Engineer: The target is the YjbR protein from Thermomonosporaceae: MSDEKAALARTRIAYLESLGDELRNRGFAVRLTIPQGGPPSLHVVNPHASALAENILAESATGADGTWWFWWSWAERIAPADDLGEAADRVTRVLAATGEYSS

The starting minibinder is: MKDKFKFKFKFKGDYKKIGMTPAELKEKARELAREFGIAGIEGVTVEFVPDQLDPNYFSIIFKDENDEPFRAFRQRIAQ

Predicted starting complex, target first:
Amino acid sequence: MSDEKAALARTRIAYLESLGDELRNRGFAVRLTIPQGGPPSLHVVNPHASALAENILAESATGADGTWWFWWSWAERIAPADDLGEAADRVTRVLAATGEYSS
Amino acid sequence: MKDKFKFKFKFKGDYKKIGMTPAELKEKARELAREFGIAGIEGVTVEFVPDQLDPNYFSIIFKDENDEPFRAFRQRIAQ
């Protein structure tokens, strides 16, 4: 529709795909989904413990060229979207069953 | 110490938005903690938070003493 809306959509998907690639490299099952009436989200599942699954969003409050964050589906920030390593570390901590980030 | 083992979790949540009783939710969190080896020690907080996009789901989130999530479980509302 508008150029700004198109840029937002492209940027959101690009960030989610980047995080998805990193999480897949870490062993998670990852899919980008577009729910009816909602923004795209990244569905992440621990393939060894399917109860460990969550959806991740990417949003910016300042437009497509602004600061983007990854968010949990319960509306809590994960990390800045340009800090992919930190974002993936925090997602891994929450969804790993192997004890890498649990005791 | 037969009765020593109580989970010492602090529980937080908007139970009305989830539509389940506090007892049901707390028991589900204890079941998950047992299944996934989460120690029931002081300093762990369990939060029950509705999914921001899908009203049929909520998350059970275990947080450490620094209020940082270390486990989360996506749950379907049982109604």

Analyst: All structures and binding outcomes here are predictions from a modelled interface, not measurements.

Engineer: What does R74→L, in the binder's fourth strand, do?

Analyst: It is expected to enhance affinity. The arginine only grazes the target, whereas leucine rests against target A53 and E54 and makes a backbone hydrogen bond with A53. The shorter, uncharged side chain may help the strand settle beside the target's. This mutant becomes the working design.

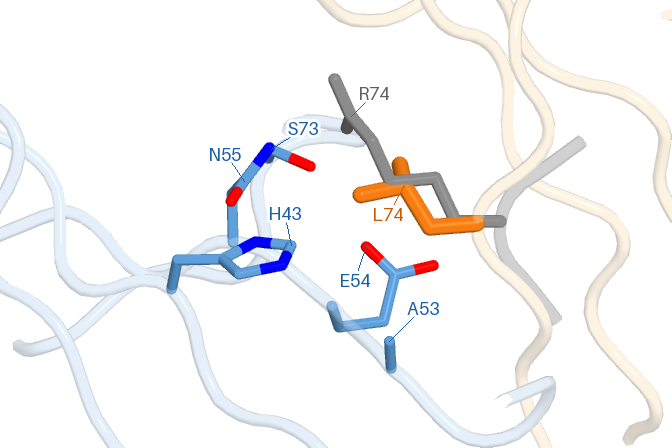
R74→L near target A53 and E54, with the old side chain gray, the new one orange and target residues blue. Here and below, any dashes link polar atoms that lie close in one sampled model; some don't hold up in repeat predictions, and the text doesn't count them.

Engineer: And K63→D, in the third strand?

Analyst: Predicted binding is much weaker. The lysine forms a salt bridge with target E76, and the mutant has no reliable placement on the target. Aspartate would face E76 with another negative charge, probably turning attraction into repulsion.

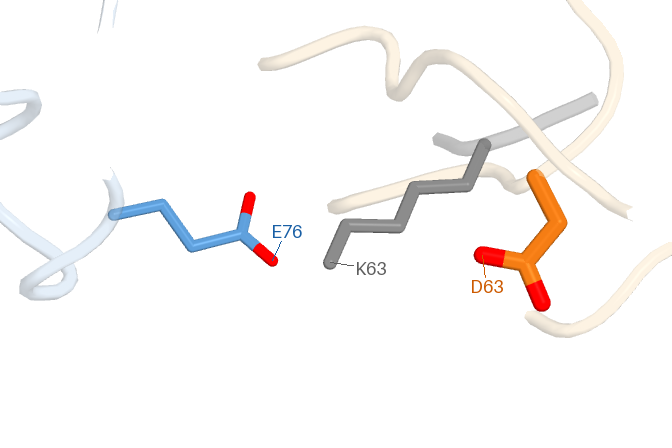
K63→D beside target E76.

Engineer: What about F36→I in the first helix, D51→E in a loop and F73→V in the fourth strand?

Analyst: Together they are expected to hurt badly. Both phenylalanines cover target A51 and L52, and binder F36 also reaches target A49. Isoleucine keeps only L52 and valine only A51. The glutamate preserves the aspartate's hydrogen bond to target S73 but lies near the like-charged target E54. Thinner hydrophobic cover and repulsion could both contribute.

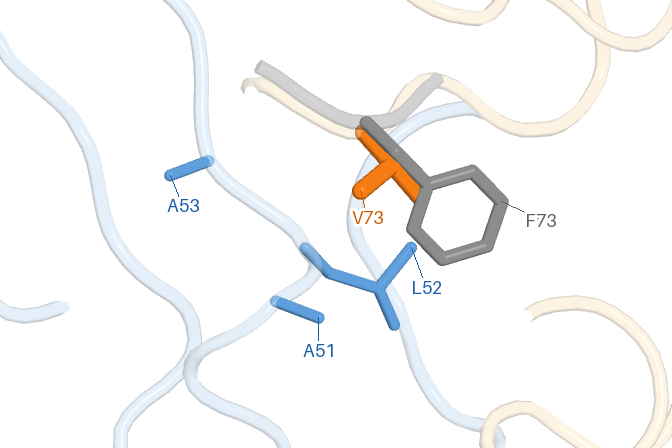
F73→V with target A51, L52 and A53.

Engineer: How does F73→Y fare alone?

Analyst: The modelled interaction gets weaker, so phenylalanine stays. Either ring lies against target A51 and L52, and the contacts do not explain the loss. Possibly the added hydroxyl is poorly suited to this nonpolar patch.

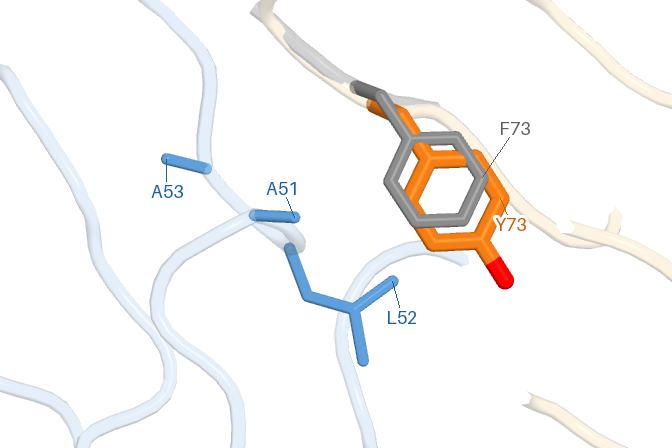
F73→Y with target A51, L52 and A53.

Engineer: What happens with the loop mutation D64→Q?

Analyst: The mutant is far less likely to bind, by the model. Aspartate pairs with R93 on a target helix, and with glutamine no dependable complex emerges. A neutral amide can hydrogen-bond but cannot form that salt bridge, which suggests the charge matters.

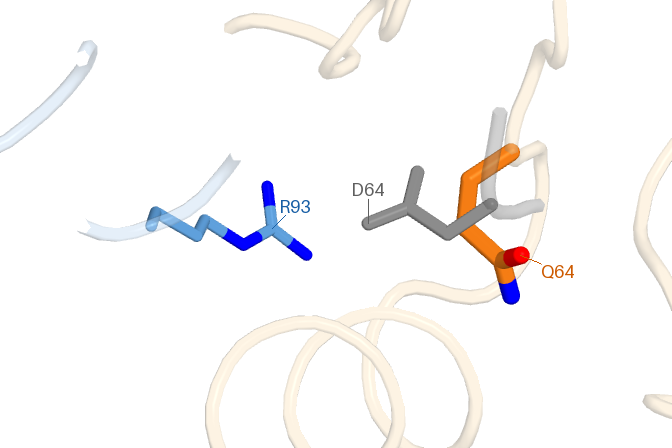
D64→Q laid onto the earlier design's pose, near target R93.

Engineer: And I61→Y, in the third strand?

Analyst: It is expected to reduce affinity sharply. Isoleucine presses against target W74, while the tyrosine mutant cannot be placed with confidence. Binder V49, P69 and A72 also gather around that tryptophan, so there may be no room for a large ring.

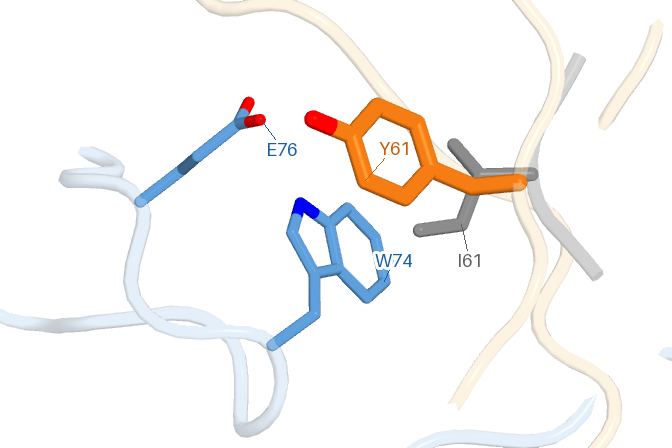
I61→Y laid onto the earlier design's pose, near target W74 and E76.

Engineer: What does P69→F do in the loop before the fourth strand?

Analyst: Predicted binding is far weaker, with no convincing bound arrangement. Proline nestles against target W74 and V94, and its backbone hydrogen-bonds to target R93. Phenylalanine is hydrophobic too, so I infer that proline's compact shape or its restraint on the backbone is what suits this spot.

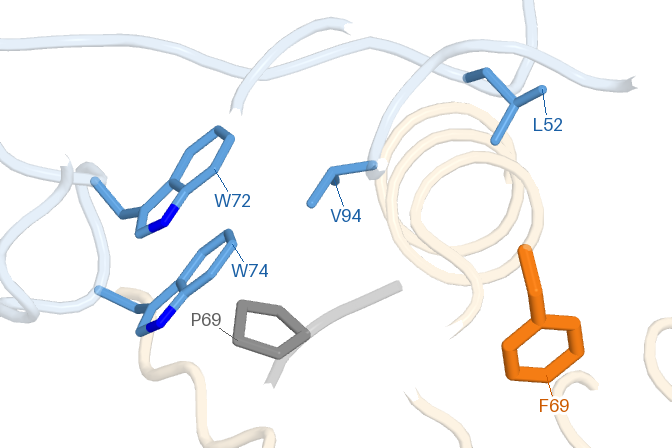
P69→F laid onto the earlier design's pose, near target W72, W74 and V94.

Engineer: Suppose the loop mutations Q52→S and L53→V come with L74→R.

Analyst: Predicted binding is about the same, and the working design stands. Serine gives up glutamine's packing against target L57, S73 and A75, but keeps the backbone pairing with S73 and adds a side-chain hydrogen bond to its backbone. Valine, like leucine, touches target P39 and L57. Arginine here retains the backbone bond to target A53 and lies along target E54 and N55. Gains and losses may be cancelling.

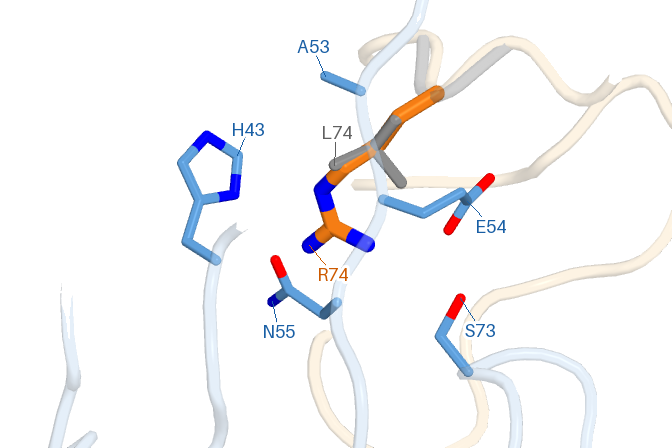
L74→R with target A53, E54 and N55.

Engineer: And L53→V by itself?

Analyst: The modelled interaction gets stronger, and valine joins L74 in the working design. Leucine contacts target P39 and L57, while valine sits against target S41, N55 and L57. Binder L74 gains a backbone bond to target A51, although binder S59 loses its hydrogen bond to target E54. The shorter side chain perhaps lets the loop seat more comfortably.

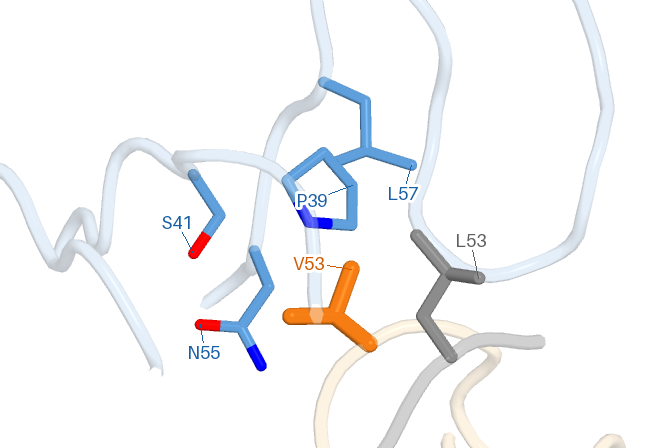
L53→V among target P39, S41, N55 and L57.

Engineer: What about R71→M, A72→L and L74→P, all in the fourth strand?

Analyst: By the model, this mutant is much less likely to bind, and its position on the target is uncertain. In the working design, R71 hydrogen-bonds to the backbone of target R93 and A96, A72 touches target W74, and A72 and L74 pair with the backbone of target V94 and A51, respectively. Methionine lacks arginine's donors, leucine adds bulk, and proline removes a backbone NH. Any of these could be responsible.

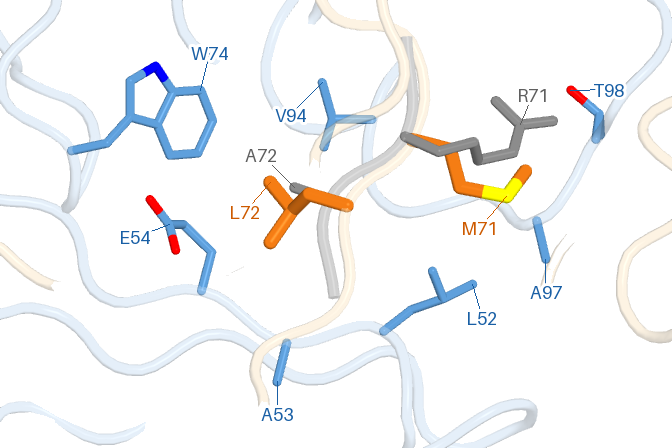
A72→L and R71→M near target E54, W74, V94 and A97.

Engineer: How does A72→S compare with the working design?

Analyst: It is expected to hurt. Serine keeps alanine's contact with target W74 and its backbone bond to target V94, and also leans on V94, so the contacts offer no clear cause. A hydroxyl may be costly to bury beside those nonpolar side chains.

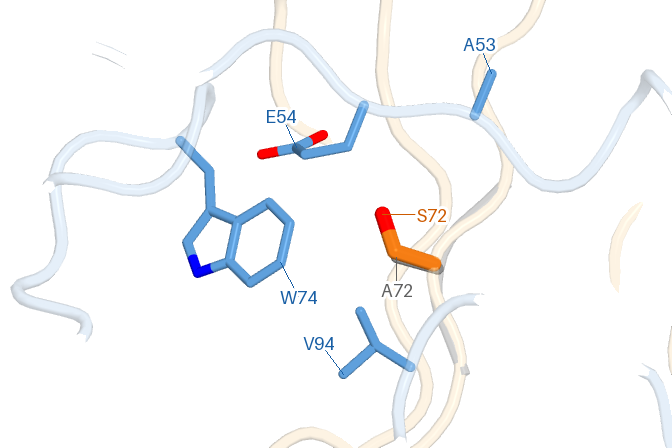
A72→S with target E54, W74 and V94.

Engineer: What comes of E47→V in the second strand, Q52→S in the loop and S59→H in the third strand?

Analyst: Predicted binding is stronger, and all three enter the working design. Valine makes no lasting target contact but removes a negative charge near target E76. Serine at 52 trades glutamine's packing and its bond to the backbone of target W72 for a bond to the backbone of target S73. At 59, where serine hardly reaches the target, histidine hydrogen-bonds to target E54 and S73 and lies against both and W74. Less repulsion and a better-filled polar site are plausible reasons, but their shares cannot be separated.

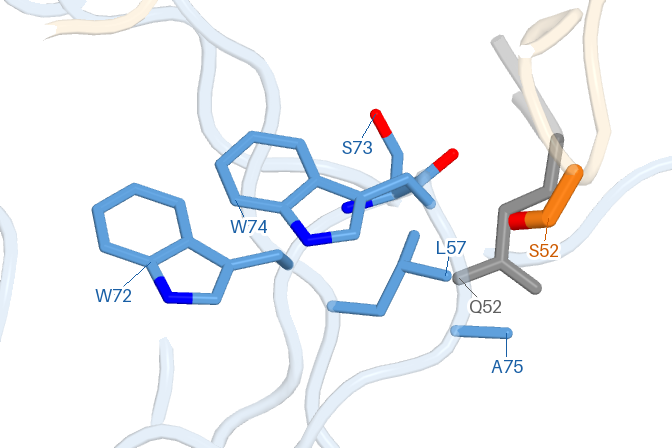
Q52→S with target L57, W72, S73 and A75.

Engineer: And V53→M, K63→Y and R71→I together?

Analyst: Expected affinity is essentially unchanged. Methionine touches target P39 and L57, as valine now does. Tyrosine replaces the salt bridge to target E76 with packing on it and hydrogen bonds to E76 and target W74. Isoleucine loses arginine's bonds to the target backbone but finds target L52. The new contacts may offset the old, so these positive charges seem replaceable in this combination. None of the mutations is kept.

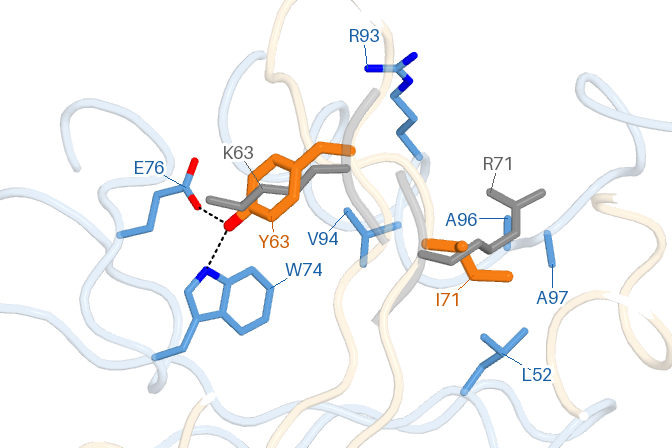
R71→I and K63→Y near target L52, W74, E76 and R93.

Engineer: What does P69→Q do?

Analyst: It is expected to reduce affinity greatly, and no trustworthy complex is predicted. Proline's fit against target W74 and V94 is presumably hard for a flexible, polar side chain to reproduce. Together with the phenylalanine result, this points to a preference for proline's particular shape.

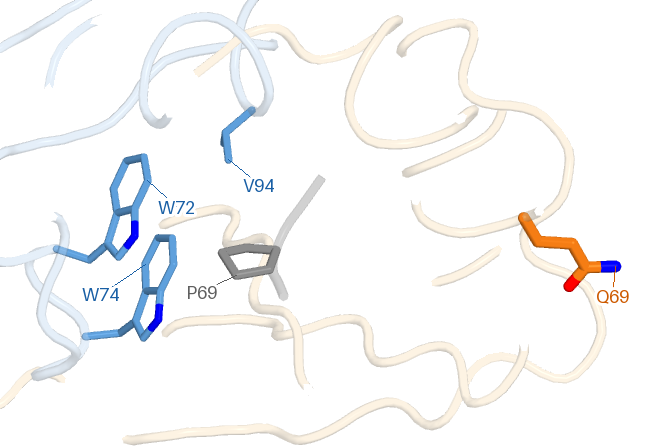
P69→Q laid onto the earlier design's pose, near target W72, W74 and V94.

Engineer: And L74→T?

Analyst: The modelled interaction holds about level, and leucine stays. Leucine rests on target E54 and uses its backbone to bond with target A53 and E54. Threonine hydrogen-bonds to the same residues through its hydroxyl, while binder F36 and H59 lose some contact. A small polar residue apparently can serve here if it engages that target strand.

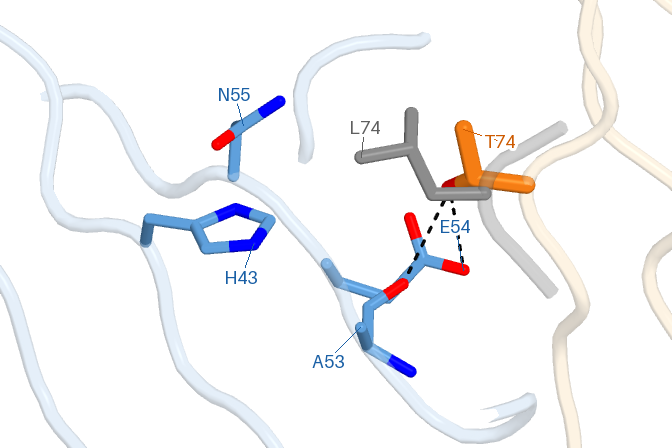
L74→T with target A53, E54 and N55.

Engineer: What if V53→L, H59→S and L74→R restore those starting residues?

Analyst: Predicted binding becomes much weaker. Leucine still meets target P39 and L57. Serine reaches target E54 and W74 but lacks histidine's bonds to target S73, and arginine loses the backbone bonds to target A53 and E54. New contacts from binder A39, I41 and V44 to target Y101 do not compensate. A looser hold around E54 and S73 is a likely cause, though no single reversion is isolated.

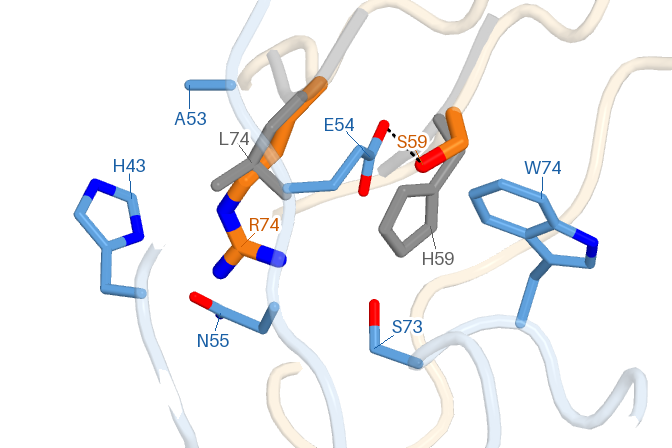
L74→R and H59→S near target A53, E54, S73 and W74.

Engineer: How about S52→W, V53→L and A72→N?

Analyst: That set is expected to hurt considerably. Tryptophan loses serine's side-chain bond but spreads over target L57, S73 and A75, and leucine keeps valine's partners. Asparagine retains alanine's contacts with target E54 and W74 and adds target V94. Meanwhile, binder H59 loses part of its hold on target E54 and S73. The larger residues may displace it, or the amide may be awkward to bury, but the contacts do not settle this.

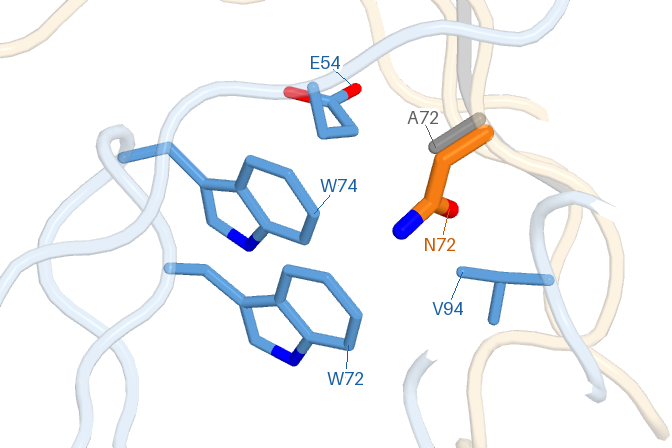
A72→N with target E54, W72, W74 and V94.

Engineer: What does the loop mutation D51→Q do?

Analyst: The mutant is about as likely to bind, by the model, so aspartate stays. Glutamine keeps the hydrogen bond to target S73 and adds contact with target N55. Changes elsewhere appear to balance: binder H59 gains a bond to the backbone of target A53, for instance, while binder S52 loses its backbone pairing with S73.

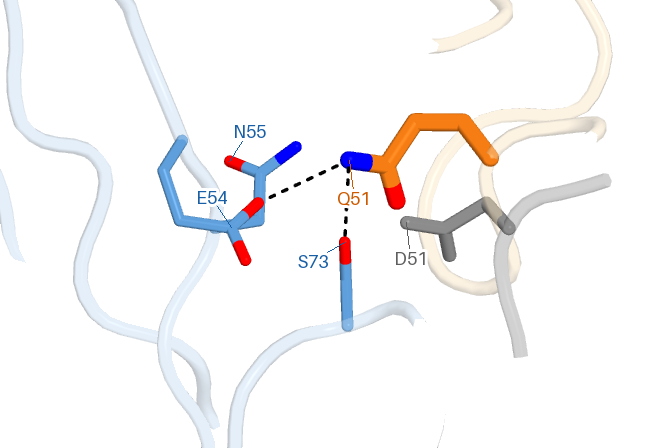
D51→Q with target E54, N55 and S73.

Engineer: Which design is best overall?

Analyst: The working design carrying E47→V, Q52→S, L53→V, S59→H and R74→L. Its predicted binding is much stronger than the starting design's, and its interface is modelled with confidence. Its sequence is: MKDKFKFKFKFKGDYKKIGMTPAELKEKARELAREFGIAGIEGVTVVFVPDSVDPNYFHIIFKDENDEPFRAFLQRIAQ

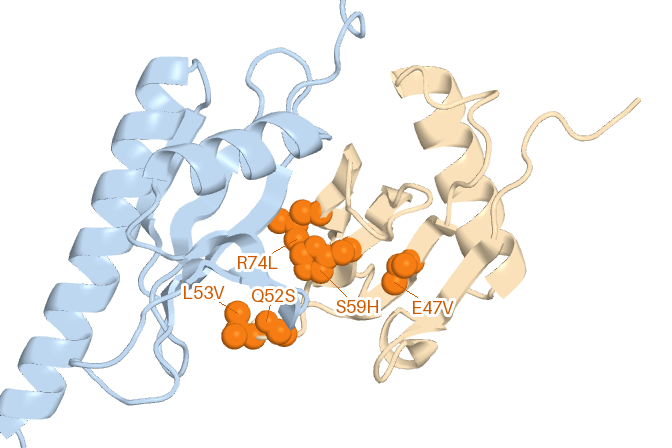
The final complex, with the target pale blue, the binder pale orange and side chains that differ from the start as orange spheres.

Engineer: What does this target want from a binder?

Analyst: The predictions favor compact nonpolar side chains around target W74, namely binder I61, P69 and A72, with phenylalanines at 36 and 73 covering the target's A49 to L52 loop. They favor aspartate at binder 64 opposite target R93, and a partner for target E76 at 63: lysine, or tyrosine in one combination.

Around target A53, E54 and S73, they favor hydrogen bonds, supplied by leucine's backbone or threonine's hydroxyl at 74, aspartate or glutamine at 51, and H59 and S52, whose benefit appears as a group with V47. Valine suits 53, beside target L57.

They argue against acidic residues facing target E76, a large ring at binder 61, replacing P69, and polar additions at 72 or 73. Extra contacts alone do not ensure stronger predicted binding.